# Mutational analysis of a minibinder against a bacterial DUF306 protein

The target is a bacterial DUF306 domain-containing protein.

Target sequence: MAMGDQIGHDSGQVTGTRVLPPTEQGEARVEVSFESRGRLLDEDTVDMGTYVSVLGADGVLRGKGQGCTMSADGDTLLWEGAGTGRLLKDGATSFRGAIFYRTTSERFARLNGMAAMFEYDADASGKTESKIYEWK

Starting binder sequence: SDEENFENMREIARRFLEFAQANENAPEVGAQMLAVLLLVISAAQILIRRSGQDDPELRELIRQLKRYYILFAAKYARQQ

Here is the predicted structure of the unmutated complex.
């Protein structure tokens, strides 16, 4: 078993940030929405996503989110993801985790059975960068 | 361990205080800055509460981060 090839990348921006009710343990919860563009399986795509993150007392960010990716030809992919992250020295947040796609698109059909991994960074100004890898 | 958590949280809080100080006079501030400050303040306060430990340095860092949160929140509100 090994981490597979990179199958996608995108960059974009945070479009909204909201404070949610705290966890039962009193931890602040922050909801972040973003928009990005890039490529997935060698196709041009745009993506919109929303996730919730919490910084634990152990200094670890934990996040969970969902979104929609659309290709230039109108293929539509829904995804869900979850991961852990770190706060970086320049005010950025950096997450690593799993992302799972669902689609009726023939072009993207192999995503339906795929365990994929993501890298996602958002800097303090709200610029985002993501990479998607197939876990083989 | 609690001691590792306090060391990590002090480092995180110091780093974000330095970042906030460096951006004190920025012409604009985004919602992401407010969100990160809130996350750090919240996590640090929870650590102190759960552990029951007195950590004067972390408490002072939290106080300063809260001042910057208020400063940036006021700036952000004026931008809207």
């Amino acid at each position: 078993m090994a981490m597979g090839d990179q199958i996608g990348h995108d960059s974009g921006q945070v479009t909204g940030t909201r404070v949610l009710p705290p966890t039962e343990q009193g931890e602040a919860r922050v909801e972040v929405s973003f928009e990005s563009r890039g490529r997935l399986l060698d196709e041009d795509t745009v993506d919109m996503g929303t996730y919730v993150s919490v910084l634990g007392a152990d200094g670890v960010l934990r996040g969970k989110g969902q979104g929609c990716t659309m290709s230039a030809d109108g293929d539509t992919l829904l995804w869900e993801g979850a991961g852990t992250g770190r706060l970086l020295k320049d005010g950025a947040t950096s997450f690593r985790g799993a992302i799972f796609y669902r689609t009726t698109s023939e072009r993207f059909a192999r995503l339906n059975g795929m365990a994929a991994m993501f890298e996602y960074d958002a800097d303090a100004s709200g610029k985002t960068e993501s990479k998607i890898y197939e876990w083989k | 361990s609690d001691e590792e958590n306090f060391e990590n949280m002090r480092e995180i809080a110091r780093r974000f205080l330095e970042f906030a100080q460096a951006n004190e006079n920025a012409p604009e501030v985004g919602a992401q800055m407010l969100a990160v400050l809130l996350l750090v303040i919240s996590a640090a306060q929870i650590l102190i509460r759960r552990s029951g430990q007195d950590d004067p340095e972390l408490r002072e860092l939290i106080r300063q981060l809260k001042r910057y949160y208020i400063l940036f929140a006021a700036k952000y509100a004026r931008q809207q």

All structures and binding outcomes described here are computed predictions rather than measurements.

## 1. Leu47→Phe

Leu47, on the binder's second helix, rests against target Ala57. Mutation to phenylalanine is predicted to weaken the interaction, so the starting design remains the incumbent, the best design so far. The mutant cannot be placed reliably on the target, although one possibility is that the ring is too bulky beside Ala57.

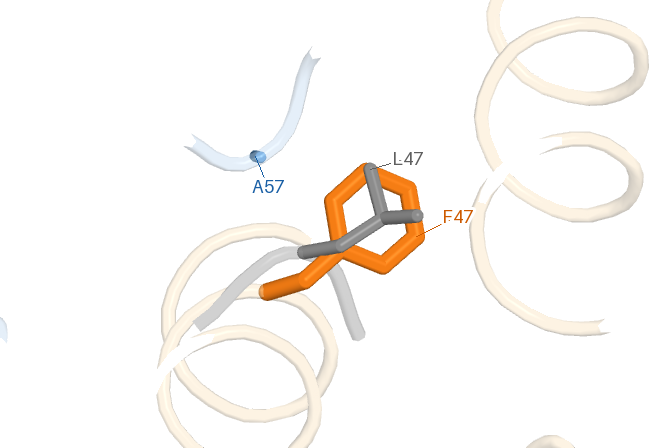
Leu47→Phe beside target Ala57, with the old side chain in gray, the new one in orange and the target in blue. These views use one predicted model apiece and draw its polar contacts as dashes; some don't hold up in repeat predictions, and the text doesn't count them.

## 2. Asn5→Glu and Leu38→Phe

Binder Asn5, on the first helix, touches target Asp58, while Leu38, on the second, lies against target Val19 and Ala28. The double mutant underperforms the incumbent in the prediction and is set aside. Its bound arrangement is uncertain. Repulsion from Asp58 and crowding by the new ring are both plausible, but neither mutation is tested alone.

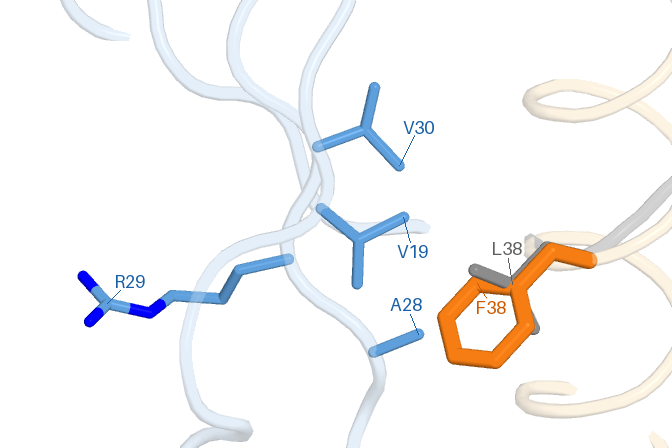
Leu38→Phe, overlaid on the incumbent's pose, near target Val19, Ala28 and Val30.

## 3. Ala31→Leu and Leu39→Ser

On the second helix, Ala31 only grazes target Thr17, whereas Leu39 sits among target Val30, Val54 and Leu55. The computed verdict on this pair is detrimental, and the incumbent stands. No dependable complex emerges. Small, polar serine would probably leave the hydrophobic patch uncovered, though the added bulk at position 31 may also contribute.

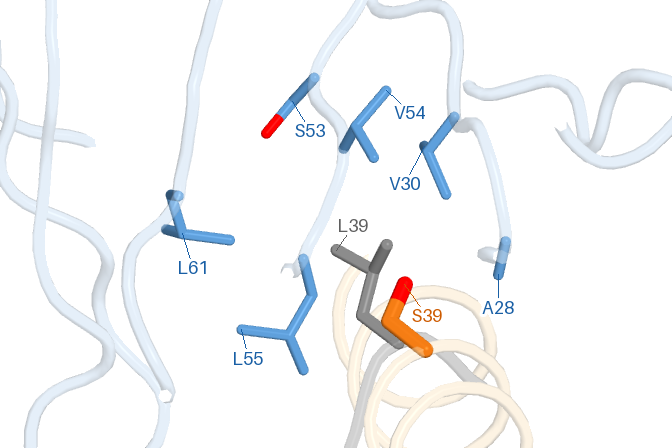
Leu39→Ser among target Val30, Val54, Leu55 and Leu61.

## 4. Leu39→Trp and Ala43→Leu

Binder Leu39 and Ala43 lie one helical turn apart and share a contact with target Leu55. When both are enlarged, predicted binding is weakened, and neither mutation is kept. The new contacts cannot be assigned with confidence, but two larger side chains may compete for the same space.

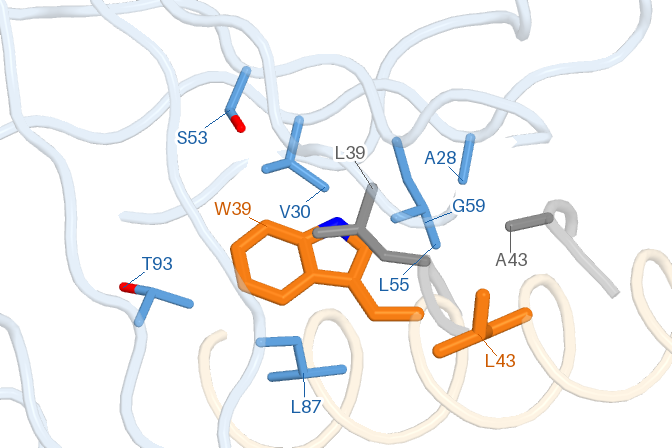
Leu39→Trp and Ala43→Leu near target Val30, Leu55 and Leu87.

## 5. Arg15→Ile and Ala43→Phe

Arg15, on the first helix, hydrogen-bonds to the backbone of target Leu87 and lies against target Lys89; binder Ala43 meets target Leu55. This mutant is classed as reducing predicted affinity and is dropped. It has no well-defined binding mode, so lost polar contact at position 15 and crowding at position 43 remain conjectures.

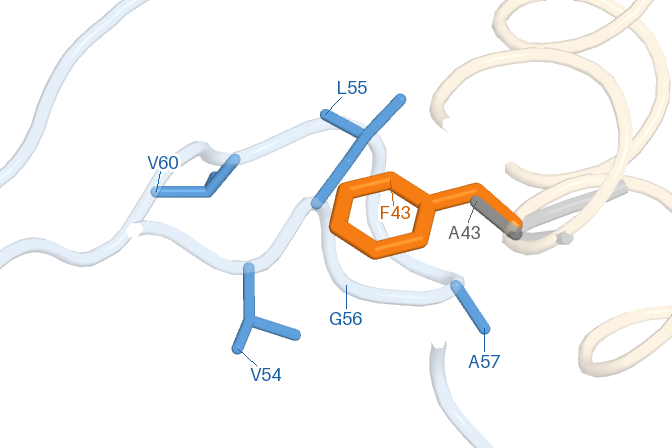
Ala43→Phe, overlaid on the incumbent's pose, near target Leu55, Gly56 and Ala57.

## 6. Phe16→Gln

Phe16, on the first helix, presses against target Leu87 and Gly91. Mutation to glutamine greatly strengthens the predicted interaction, and the mutant becomes the incumbent. Gln16 hydrogen-bonds to the backbone of target Leu88, while binder Arg15 loses its bond to target Leu87. The amide probably satisfies a backbone polar group that the ring could not.

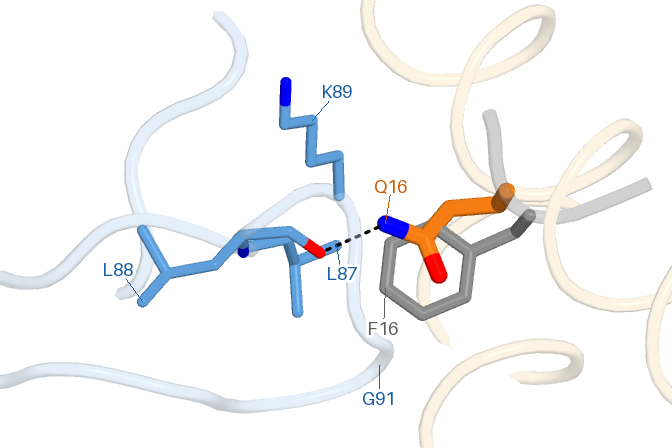
Phe16→Gln beside target Leu87, Leu88, Lys89 and Gly91.

## 7. Phe19→His and Gln32→Asn

Phe19, on the first helix, covers target Asp90, Gly91 and Ala124. Gln32, on the second, touches target Val14 and hydrogen-bonds to target Thr17. The mutant is predicted to underperform the incumbent and is not retained. His19 bonds to the Asp90 backbone but loses Ala124, and the shorter Asn32 scarcely reaches the target. Either loss could be responsible.

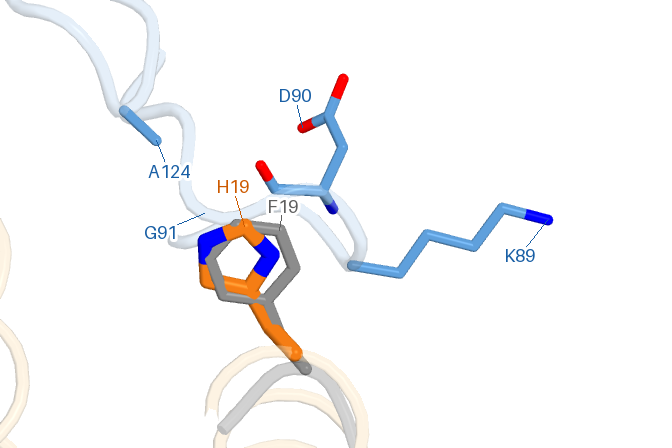
Phe19→His near target Asp90, Gly91 and Ala124.

## 8. Asn8→Arg and Ile46→Val

Asn8, on the first helix, brushes target Asp58, and Ile46, on the second, rests on target loop residues Gly26 and Glu27. The computed verdict is beneficial, and both mutations join the incumbent. Arg8 hydrogen-bonds to the Asp58 backbone and contacts target Gly59. Val46 keeps isoleucine's partners, and binder Ser42 gains a bond to the Gly26 backbone. Longer reach at position 8 or a closer fit near position 46 may help, but their effects cannot be separated.

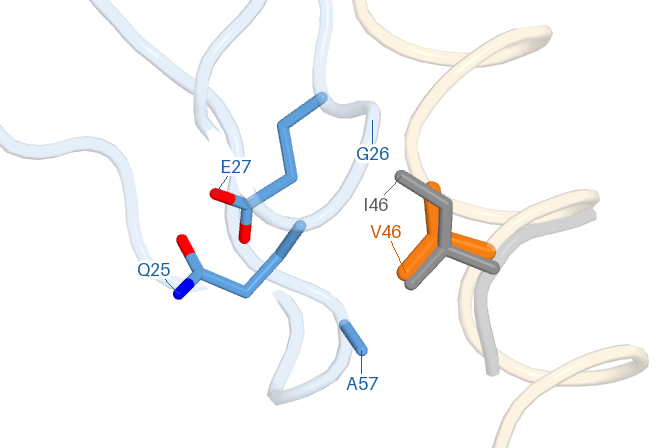
Ile46→Val beside target Gln25, Gly26 and Glu27.

## 9. Ala43→Gly

The methyl group of binder Ala43 touches target Leu55. When it is removed, modelled binding is weakened, so alanine stays. Gly43 makes only marginal contact. Binder Met9 now reaches Leu55, but binder Leu39 loses it, and Ser42 loses its bond to target Gly26. Glycine probably loosens the packing and may also destabilize the helix.

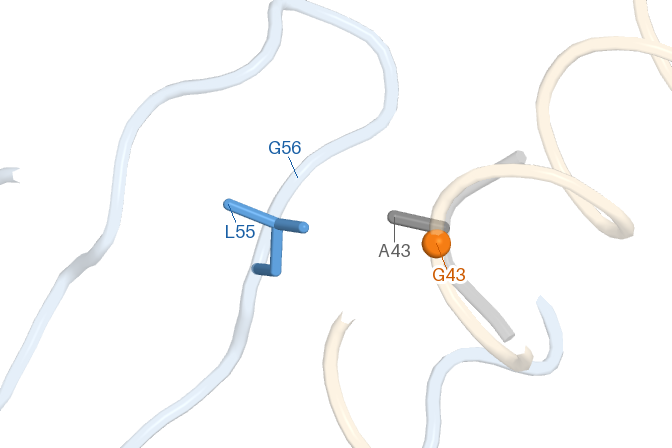
Ala43→Gly beside target Leu55 and Gly56.

## 10. Arg15→Lys

Binder Arg15 lies against target Lys89. The lysine mutant is classed as neutral for predicted affinity, and the incumbent is unchanged. Lys15 keeps both the contact and the positive charge, which probably explains the similarity.

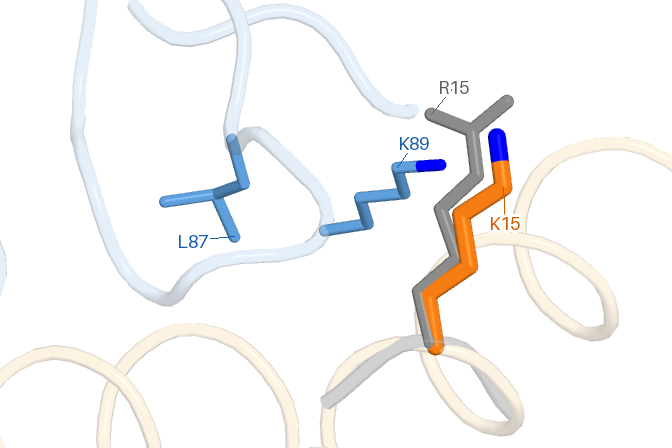
Arg15→Lys near target Leu87 and Lys89.

## 11. Phe19→His and Leu38→Phe

Binder Phe19 spans target Asp90, Gly91 and Ala124, and binder Leu38 meets target Val19 and Ala28. Together, the mutations greatly weaken the predicted interaction and are discarded. His19 again trades Ala124 for a bond to the Asp90 backbone. Phe38 keeps leucine's partners, while binder Ala35 gains target Thr17 and Ser42 loses its bond to target Gly26. The larger ring may shift the second helix, compounding the loss at position 19, though neither effect is isolated.

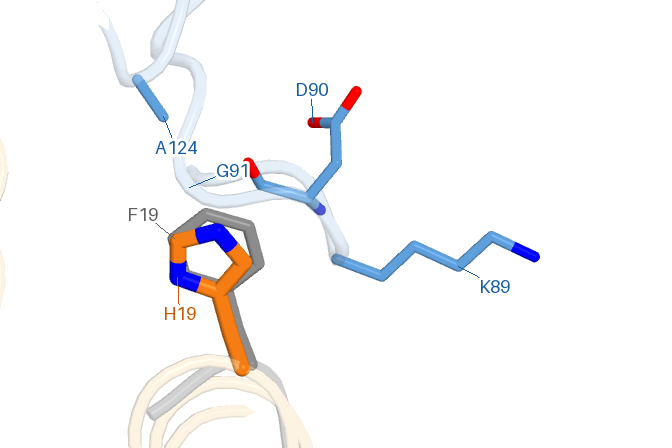
Phe19→His with target Lys89, Asp90, Gly91 and Ala124.

## 12. Arg15→Asp

Binder Arg15 places a positive charge against target Lys89, and aspartate reverses it. This mutant is predicted to outperform the incumbent and replaces it. Asp15 touches the same lysine without a new hydrogen bond. Since lysine at position 15 behaves like arginine, the likely cause is that charge repulsion gives way to attraction.

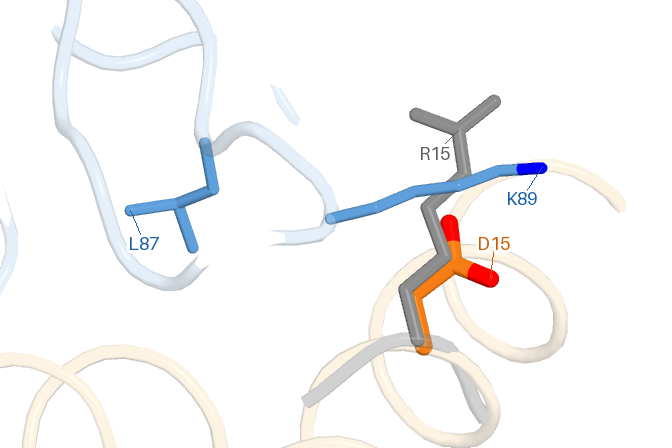
Arg15→Asp near target Leu87 and Lys89.

## 13. Leu39→Tyr

Binder Leu39 occupies the patch formed by target Val30, Val54 and Leu55. The computed verdict on tyrosine is inconsequential, and leucine is kept. Tyr39 gives up Val54 but reaches target Leu61 and hydrogen-bonds to target Ser53. Nearby contacts rearrange: among the changes, binder Ala35, Val40 and Ser42 lose their hold on target Val30, Leu55 and Gly26, respectively. Gains and losses appear to cancel.

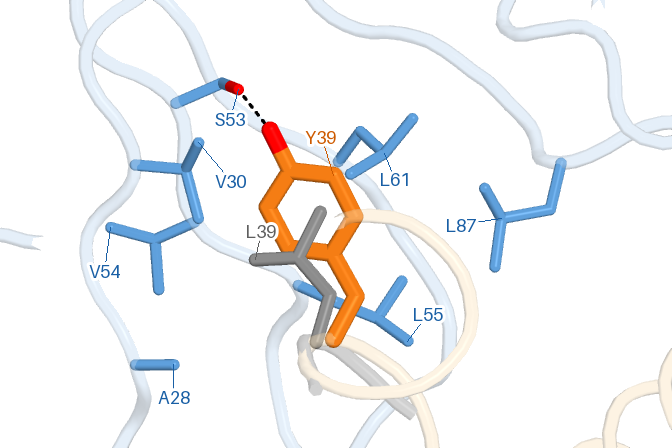
Leu39→Tyr among target Val30, Ser53, Leu55 and Leu61.

## 14. Ala43→Glu

Binder Ala43 makes a small nonpolar contact with target Leu55. When glutamate is introduced, predicted binding is weakened, and the incumbent holds. Glu43 touches more of the target and bonds to the backbone of target Ala57, but it lies close to target Glu27. Binder Asn5 and Arg8 also lose their interactions with target Asp58. Like-charge repulsion and this rearrangement probably outweigh the added contacts.

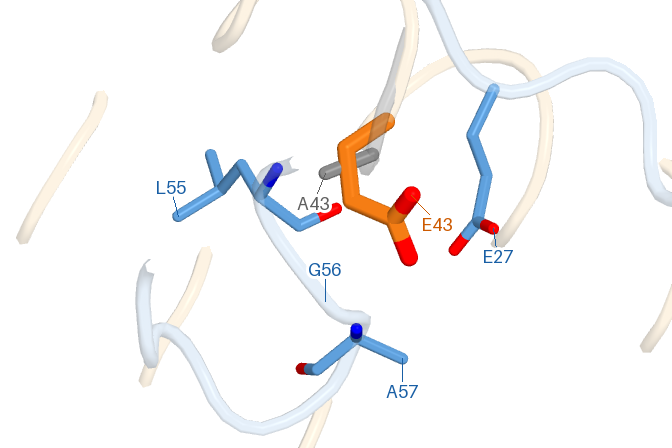
Ala43→Glu near target Glu27, Leu55, Gly56 and Ala57.

## 15. Phe19→Gln

The ring of binder Phe19 lies across target Asp90, Gly91 and Ala124. Glutamine weakens the modelled interaction and is not carried forward. Gln19 bonds to the Asp90 backbone but abandons Gly91 and Ala124. Although binder Gln32 picks up Ala124 and a bond to target Thr93, the ring's broad coverage seems more valuable.

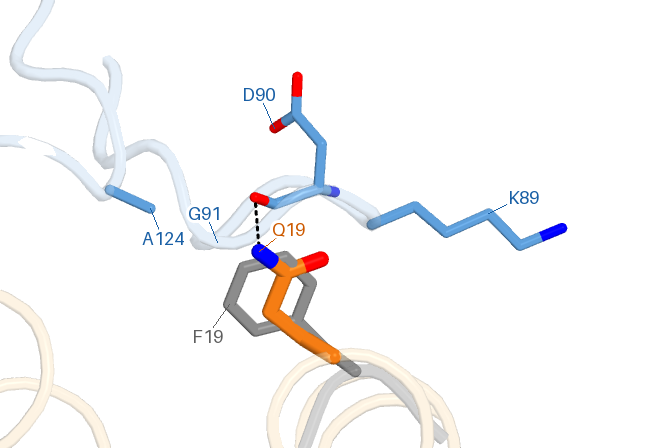
Phe19→Gln near target Asp90, Gly91 and Ala124.

## 16. Arg50→Ala

Arg50, on the second helix, only skims target Gln25 and Ala57. The mutant is predicted to perform like the incumbent, which is retained. Ala50 has no persistent target contact, and binder Arg8 loses its bond to target Asp58 without evident cost. Position 50 appears to be peripheral.

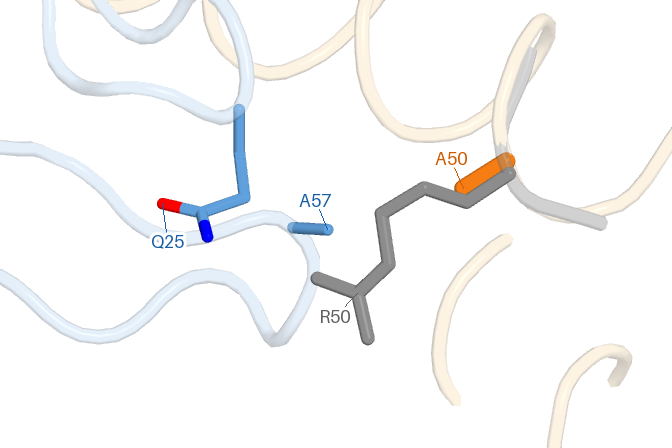
Arg50→Ala near target Gln25 and Ala57.

## The final design and what the predictions favor

The best design carries Asn8→Arg, Arg15→Asp, Phe16→Gln and Ile46→Val, and is predicted to bind far better than the starting design.

Final binder sequence: SDEENFERMREIARDQLEFAQANENAPEVGAQMLAVLLLVISAAQVLIRRSGQDDPELRELIRQLKRYYILFAAKYARQQ

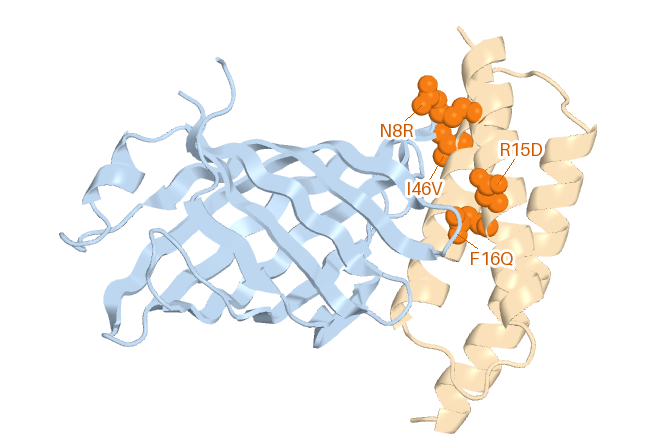
The final complex, with the target in pale blue, the binder in pale orange and the mutated side chains as orange spheres.

On the binder's first helix, the predictions favor glutamine at 16 to bond with the backbone of target Leu88, a negative charge at 15 beside target Lys89, and phenylalanine at 19 over target Asp90, Gly91 and Ala124. The two starting phenylalanines thus differ: glutamine gains a backbone hydrogen bond at either position, yet improves predicted binding only at 16. Arginine at 8 is supported only as a pair with valine at 46.

On the second helix, the favored design sets Leu38, Leu39 and a small Ala43 against the nonpolar surface of target Val19, Val30, Val54 and Leu55, while binder Ser42 and Arg49 bond to the backbone of the target's Gln25–Ala28 loop. Tyrosine is tolerated at 39, as is alanine at 50.

The predictions disfavor glycine or glutamate at binder position 43, glutamine at 19 and phenylalanine at 47. Histidine at 19, phenylalanine at 38, serine or tryptophan at 39 and large hydrophobic residues at 43 also warrant caution, although the evidence against them comes only from double mutants.